# Designing an antibody against cytochrome c oxidase assembly protein subunit 17

The surface this antibody covers on its target, cytochrome c oxidase assembly protein subunit 17, is a charged helical face with a hydrophobic patch, beside a loop rich in lysine and cysteine. The binder is an Fv with heavy (HC) and light (LC) chains, each numbered sequentially.

Target: MGSSLTTPLNITDESKTSAKKKKICCVCLDTKKLRDECIVNLGEQKCKKYIDDHNQCLRNEGFDIK

Starting binder: VH: QVQLQESGPGLVKPSETLSLTCTVSGGDDSLNYFAVGWIRQPPGKGLEWIGSIFGEGRTAYNPSLKSRVTISVDTSKNQFSLKMNSMTAADTAVYYCARPLENLFDSPSYDDDFIIAYWGQGTLVTVSS VL: QSALTQPPSVSGAPGQRVAISCTGSSANIGDGNEVHWYQQLPRTAPKLLIYGNNARVSGVPDRFSGSQSGTSASLVITGLQPEDEADYFCQSFGDGDDGNVFGTGTKVTVL

Folding the sequences together gives this model.
Amino acid sequence: MGSSLTTPLNITDESKTSAKKKKICCVCLDTKKLRDECIVNLGEQKCKKYIDDHNQCLRNEGFDIK
Amino acid sequence: QVQLQESGPGLVKPSETLSLTCTVSGGDDSLNYFAVGWIRQPPGKGLEWIGSIFGEGRTAYNPSLKSRVTISVDTSKNQFSLKMNSMTAADTAVYYCARPLENLFDSPSYDDDFIIAYWGQGTLVTVSS
Amino acid sequence: QSALTQPPSVSGAPGQRVAISCTGSSANIGDGNEVHWYQQLPRTAPKLLIYGNNARVSGVPDRFSGSQSGTSASLVITGLQPEDEADYFCQSFGDGDDGNVFGTGTKVTVL
Repeated sequence: MGSSLTTPLNITDESKTSAKKKKICCVCLDTKKLRDECIVNLGEQKCKKYIDDHNQCLRNEGFDIK
Repeated sequence: QVQLQESGPGLVKPSETLSLTCTVSGGDDSLNYFAVGWIRQPPGKGLEWIGSIFGEGRTAYNPSLKSRVTISVDTSKNQFSLKMNSMTAADTAVYYCARPLENLFDSPSYDDDFIIAYWGQGTLVTVSS
Repeated sequence: QSALTQPPSVSGAPGQRVAISCTGSSANIGDGNEVHWYQQLPRTAPKLLIYGNNARVSGVPDRFSGSQSGTSASLVITGLQPEDEADYFCQSFGDGDDGNVFGTGTKVTVL
């Protein structure tokens, strides 16, 4: 499974499109904000629920997240 | 809680290879599930991301430096390493190791946002004849 | 790799407001691409100040605020204090393989 793959449904006929489309950094922003806020304030050890929720959102977007 | 400490020579001759290590302590037990980045700052200038190592050994590099940089991990010593070949005077800088907010062990991608929550103290590397 | 553009310096008297711009492009700011801010006090390592455009790290005074619009971001310091004298850097994730991109840095001077 390639880490550089975009989501299948968003592929256009040209790879010149901005890298912002369907990259891990830039999707699932609501769950990302909750995860980041928890980790920054409490440390990652106390944030498993938020990490799991964001990871599930990424899986729903087609990323290969374990 | 998480602490990072850079170590290595402070002086490197032109054309030689820089070798730095970063020792991580105070965090989770497994380095395989943490990301570490290397960032440098020439004296009086800005910050430049060199590269990062994620999870079980995946790397991402600044394209302008990629041809001469290798980042690796030694799990037996809880250490991350930076090697940079062909050093020149322009490479004189304070070198930092740094750790992002998120453990990326579940992602095989190097595209993720690298918010740097923990910085080492930095080590000055001078490239001089 | 392109740097995000910041003014080299800004200054203000104690109590005043200063603003630091961070200018990028559609490749590195906006459309989910977030901006983070670091404070670097003299002779120290940078530390995270603002993340995700506008969220403050715990312990950062609320006189620090961040915002993002279009392909630019801004860090604002109100009620400027002598201890705010430092270098400030923005950061985002660049287009494609560019990786992490830092701003050129801004020195804040408290008069």

Every structure and outcome here comes from computation, so even the likely effects remain unverified by measurement.

Initially, HC L101, LC Y51 and LC V57 gather around target V40 on the helix. HC D113 and LC E34 form salt bridges with target K32, and HC E102 with target R35. LC N33 and F93 meet the target's loop cysteines. Each variant is compared with the parent, the best design so far.

## HC S107N

What does HC S107N do to affinity for the target?

Prediction: Nothing meaningful. This CDR-H3 serine grazes target I24, D64 and I65, while the longer asparagine rests against I65. The binder shifts and LC G94 and D95 engage target K23, but with no net benefit, the parent stays.

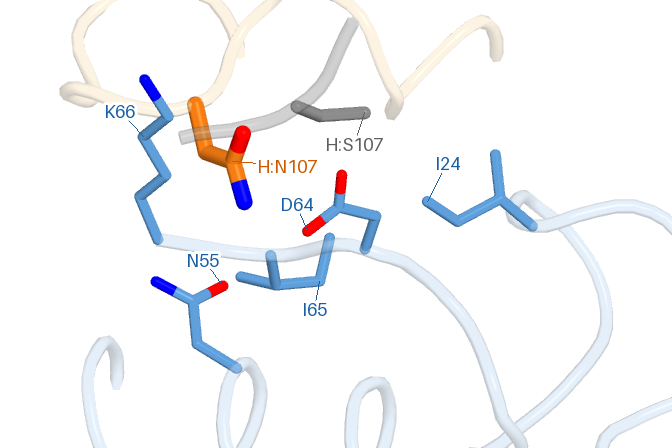
HC S107N near target I24, D64 and I65, with the old side chain gray, the new one orange and the target blue. Dashes in these pictures mark polar contacts in a single prediction; the text follows the consensus of the predictions, so the two can differ.

## HC F34L and LC Y51R

Following HC F34L and LC Y51R, how does the binder compare with the parent?

Prediction: It binds worse. HC F34 in CDR-H1 only brushes target E44, whereas the framework residue LC Y51 lies against target D36 and V40. The variant cannot be placed reliably and is dropped. Losing the tyrosine ring is a plausible cause, though the edits are not separated.

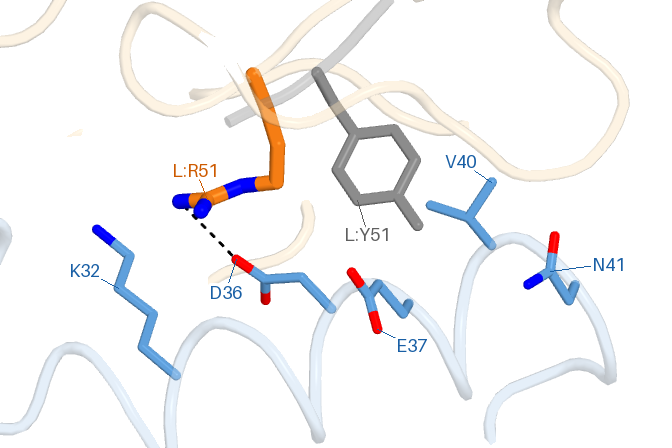
LC Y51R with target D36, E37 and V40.

## HC F34Y and HC P108E

Do HC F34Y and P108E reduce affinity?

Prediction: No, affinity seems steady. The tyrosine has no lasting target contact, and the CDR-H3 glutamate skims target D64 as proline did. The binder shifts, and HC E102 stops packing against target R35. Both edited sites appear peripheral, and the parent stays.

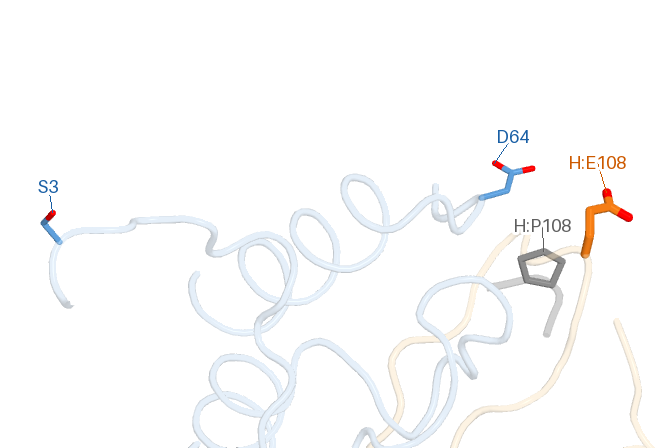
HC P108E with target S3 and D64.

## LC G30L and LC E34A

Do LC G30L and E34A give better affinity than the parent has?

Prediction: No, about equal affinity. In CDR-L1, G30 makes no stable contact, while E34 pairs with target K32 but sits near the like-charged target D36. Alanine may remove attraction and repulsion together, although the variant's placement is too uncertain to tell. Neither edit is kept.

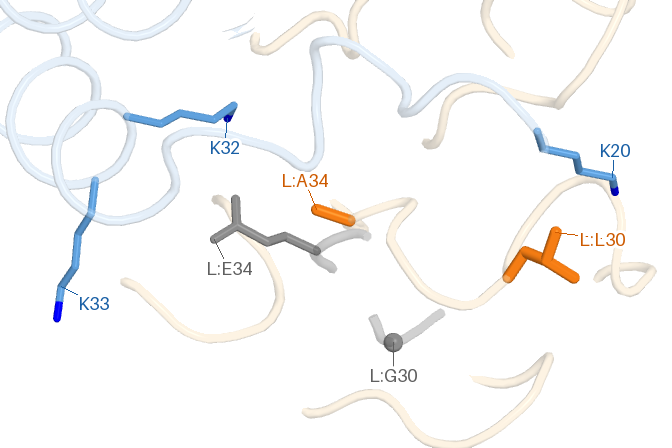
LC G30L and E34A with target K20, K32 and K33.

## HC F34I and LC Y51D

Say we engineer in HC F34I and LC Y51D. Gain, loss, or no real change in binding?

Prediction: Loss. No dependable pose emerges, and the pair is dropped. Aspartate would replace the ring covering target V40 and bring negative charge near target D36. HC position 34 also changes, so the blame remains uncertain.

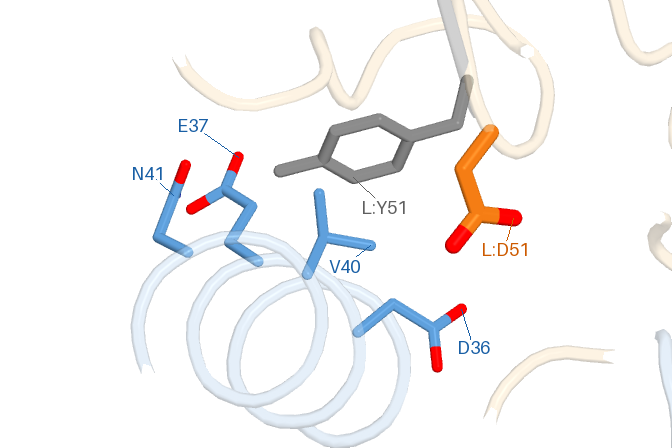
LC Y51D with target D36, E37 and V40.

## LC Y51K

What does LC Y51K alone do to affinity?

Prediction: Lowers it. The pose is again uncertain, and the parent stays. Lysine could in principle pair with target D36, yet every variant with a charge here, of either sign, fares worse. This isolated edit suggests that the tyrosine's broad packing against target D36 and V40 is what matters.

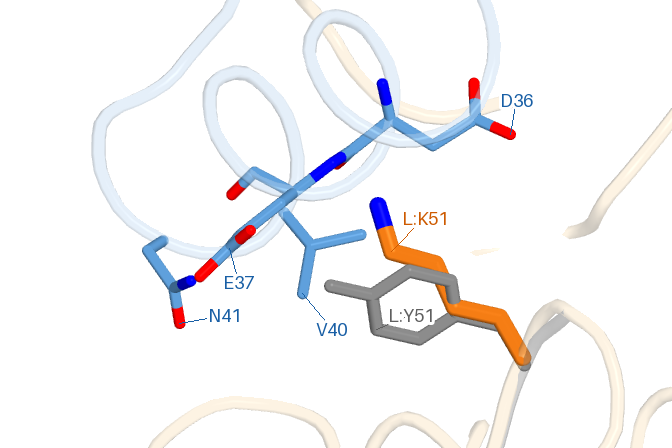
LC Y51K laid onto the parent's pose, with target D36, E37 and V40.

## LC E34R and LC D95T

Following LC E34R and D95T, how does the binder compare with the parent?

Prediction: It binds comparably. Arginine gives up the salt bridge and lies against target K32 despite their like charges, while the CDR-L3 threonine just reaches target K23. The binder moves, letting HC D112 pair with K32 but losing packing on target C26, R35 and V40. These changes may cancel, and the parent stays.

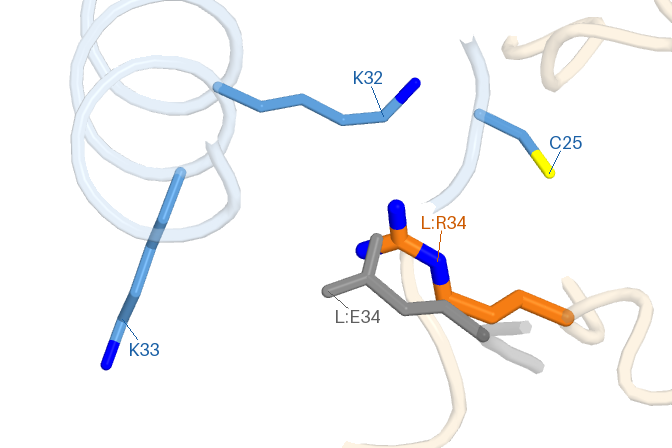
LC E34R with target C25, K32 and K33.

## HC D28F and HC R58D

Do HC D28F and R58D reduce affinity?

Prediction: No, affinity seems steady. In CDR-H1, aspartate grazes target Q45, while phenylalanine lies against target E44 and Q45 in a shifted pose. Position 58 in CDR-H2 makes no lasting contact either way. A ring may gain little from such polar partners, and neither edit is kept.

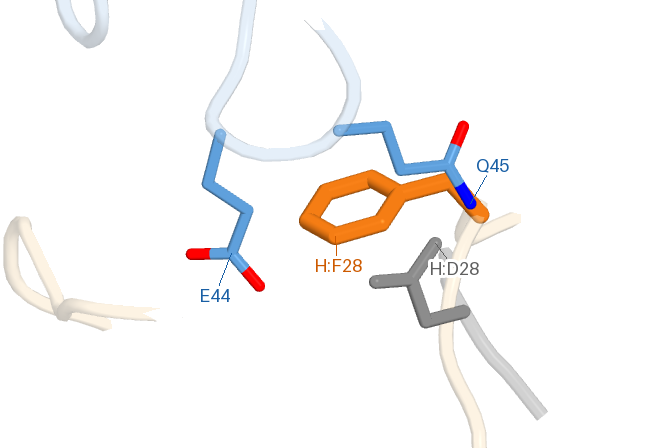
HC D28F with target E44 and Q45, the old binder laid onto the new pose.

## LC G52F

Does LC G52F give better affinity than the parent has?

Prediction: No, poorer affinity. This CDR-L2 glycine, next to LC Y51, lightly touches target K33. With phenylalanine the model finds no convincing arrangement, perhaps because the ring crowds the helix or the loop needs glycine's flexibility. The edit is dropped.

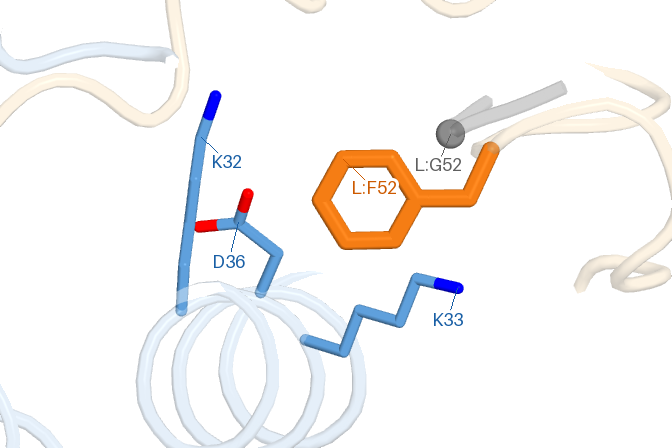
LC G52F with target K32, K33 and D36.

## HC D113E and LC E34G

Say we introduce HC D113E and LC E34G. Gain, loss, or no real change?

Prediction: Loss. Both original acids pair with target K32, and HC D113 in CDR-H3 also rests on target C25. Earlier variants tolerate losing LC E34, so suspicion falls on the longer HC side chain or on disturbing both acids together. No reliable pose settles this, and the parent stays.

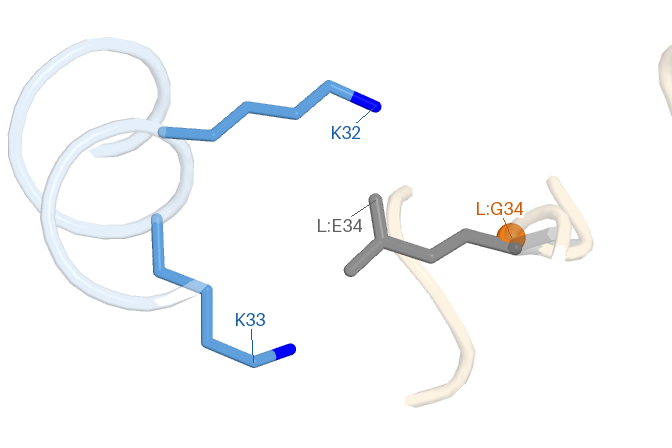
LC E34G laid onto the parent's pose, with target K32 and K33.

## LC F93W

What does LC F93W do to affinity?

Prediction: Nothing meaningful. The CDR-L3 phenylalanine lies against target C25, a contact the bulkier tryptophan does not hold. As the binder shifts, LC L48 meets target V40 and HC E102 loses its packing against target R35. A larger ring seems to offer nothing, so the parent stays.

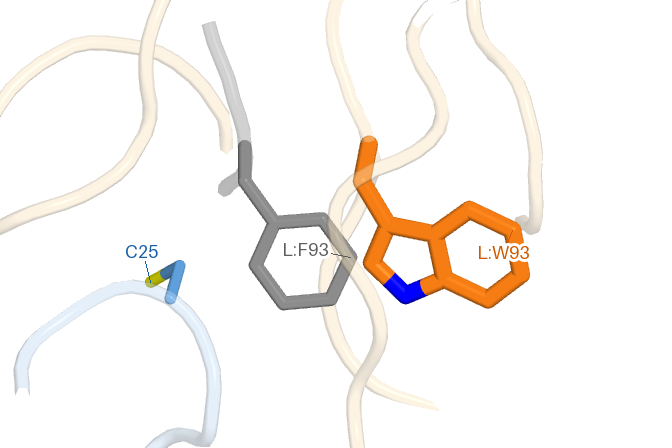
LC F93W with target C25.

## HC N103G and LC F93M

Following HC N103G and LC F93M, how does the binder compare with the parent?

Prediction: It binds better. Glycine gives up a faint contact with target E44, and methionine trades packing on target C25 for a light touch on target K23. These contacts do not explain the gain, though added flexibility in CDR-H3 or CDR-L3 might. Both edits enter the new parent.

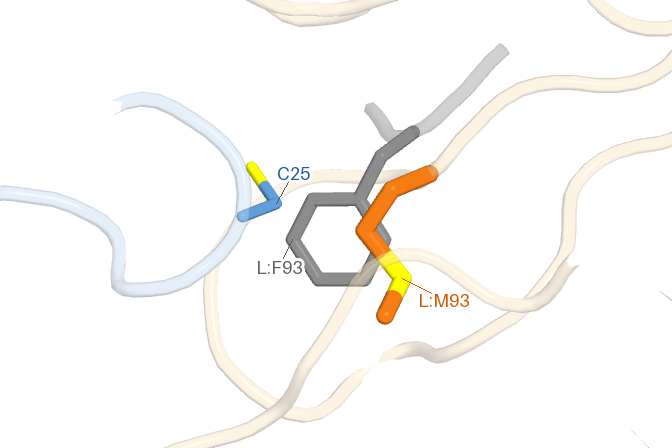
LC F93M with target C25.

## HC R99W and HC S107T

Do HC R99W and S107T reduce affinity?

Prediction: Yes, affinity seems to decrease. In the parent's CDR-H3, R99 forms a salt bridge with target E44, while S107 only skims target D64 and I65. Tryptophan cannot keep that charge pair, making it the likelier cause, but it is not tested alone and the pose is uncertain. Both edits are dropped.

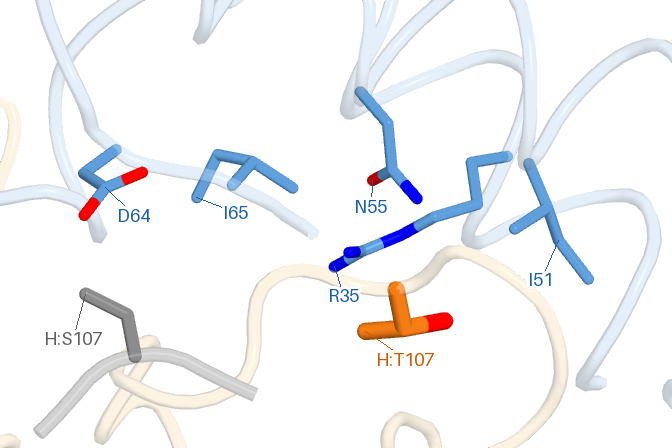
HC S107T laid onto the parent's pose, with target D64 and I65.

## HC I115L and LC A55S

Do HC I115L and LC A55S give better affinity than the parent has?

Prediction: Yes, better affinity. The CDR-H3 leucine lies against target D36 as isoleucine did. The CDR-L2 serine just reaches target K33, where alanine had no lasting contact, and HC D112 now meets target I24. A subtly better fit may be responsible, with neither edit individually credited. Both are carried forward.

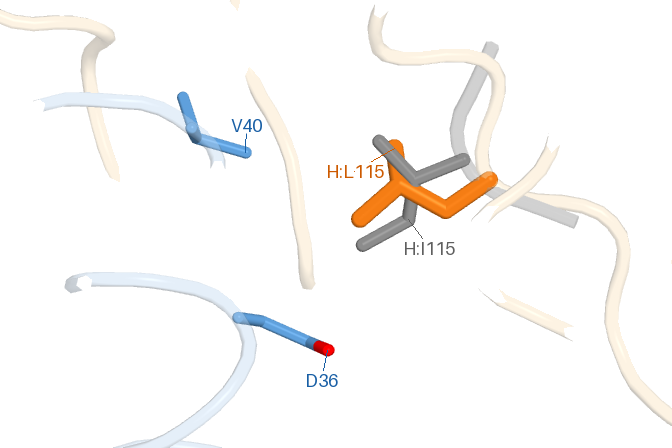
HC I115L with target D36 and V40.

## LC N33Y

Say we make LC N33Y. Gain, loss, or no real change?

Prediction: Gain. This CDR-L1 asparagine rests on target C26 alone. Tyrosine spreads across target K23, C25 and C26 and hydrogen-bonds to K23. A broad ring with a polar tip seems to suit a loop combining nonpolar sulfur with lysine. The edit joins the parent.

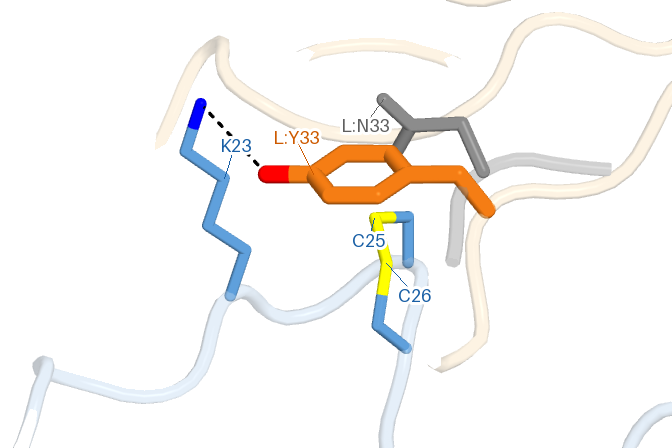
LC N33Y with target K23, C25 and C26.

## HC E102I and LC V57P

What do HC E102I and LC V57P do to affinity?

Prediction: They raise it. In this parent, HC E102 no longer holds a target contact, whereas isoleucine nestles against target R35, I39 and I51. The CDR-L2 proline keeps valine's contact with target V40. The binder shifts: HC L101 regains V40, HC L104 leaves I39 and I51, and HC V2 leaves target E44. Better hydrophobic coverage plausibly helps, though the edits are not separated. Both are kept.

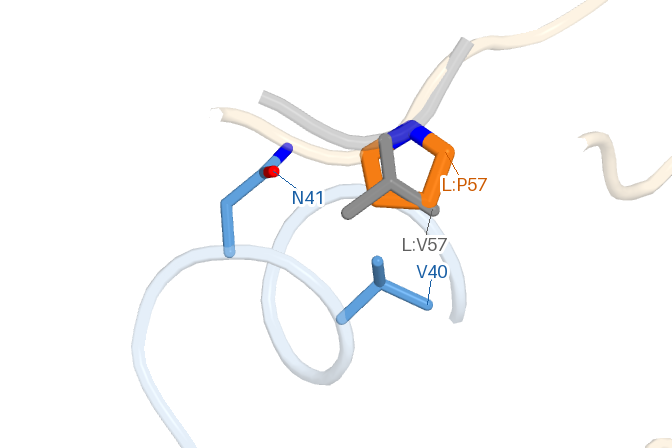
LC V57P with target V40 and N41.

## The final design

The best design overall carries HC E102I, N103G and I115L with LC N33Y, A55S, V57P and F93M. It is predicted to bind far better than the starting antibody, with moderate confidence in the modelled interface.

Final binder: VH: QVQLQESGPGLVKPSETLSLTCTVSGGDDSLNYFAVGWIRQPPGKGLEWIGSIFGEGRTAYNPSLKSRVTISVDTSKNQFSLKMNSMTAADTAVYYCARPLIGLFDSPSYDDDFLIAYWGQGTLVTVSS VL: QSALTQPPSVSGAPGQRVAISCTGSSANIGDGYEVHWYQQLPRTAPKLLIYGNNSRPSGVPDRFSGSQSGTSASLVITGLQPEDEADYFCQSMGDGDDGNVFGTGTKVTVL

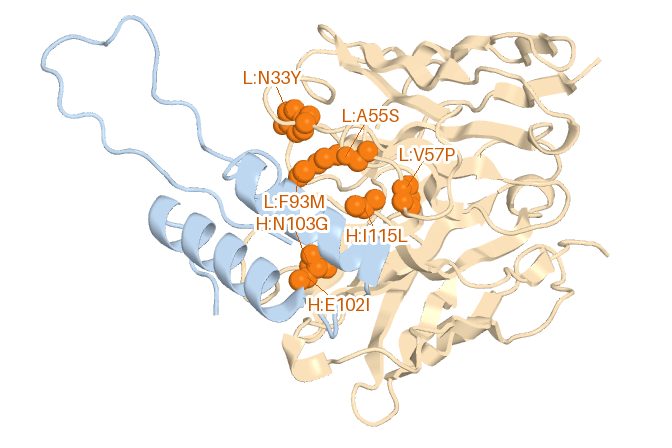
The final complex, with the target pale blue, the binder pale orange and the changed side chains as orange spheres.

## What this target wants

On the helices, the predictions favor nonpolar cover for target I39, V40 and I51, supplied by HC L101 and I102 and LC L48 and P57, together with the aromatic LC Y51. On the loop, they favor tyrosine at LC 33 across target K23, C25 and C26. Flexible LC M93 also reaches C25 in the final model.

Polar side chains complete the modelled interface. HC D113 pairs with target K32, as does the more replaceable LC E34. LC D31 pairs with target K20, and LC S55 hydrogen-bonds to target K33.

The predictions argue against charge at LC 51 and a bulky ring at LC 52. More tentatively, they discourage putting tryptophan at HC 99 or altering both acidic partners of target K32 at once.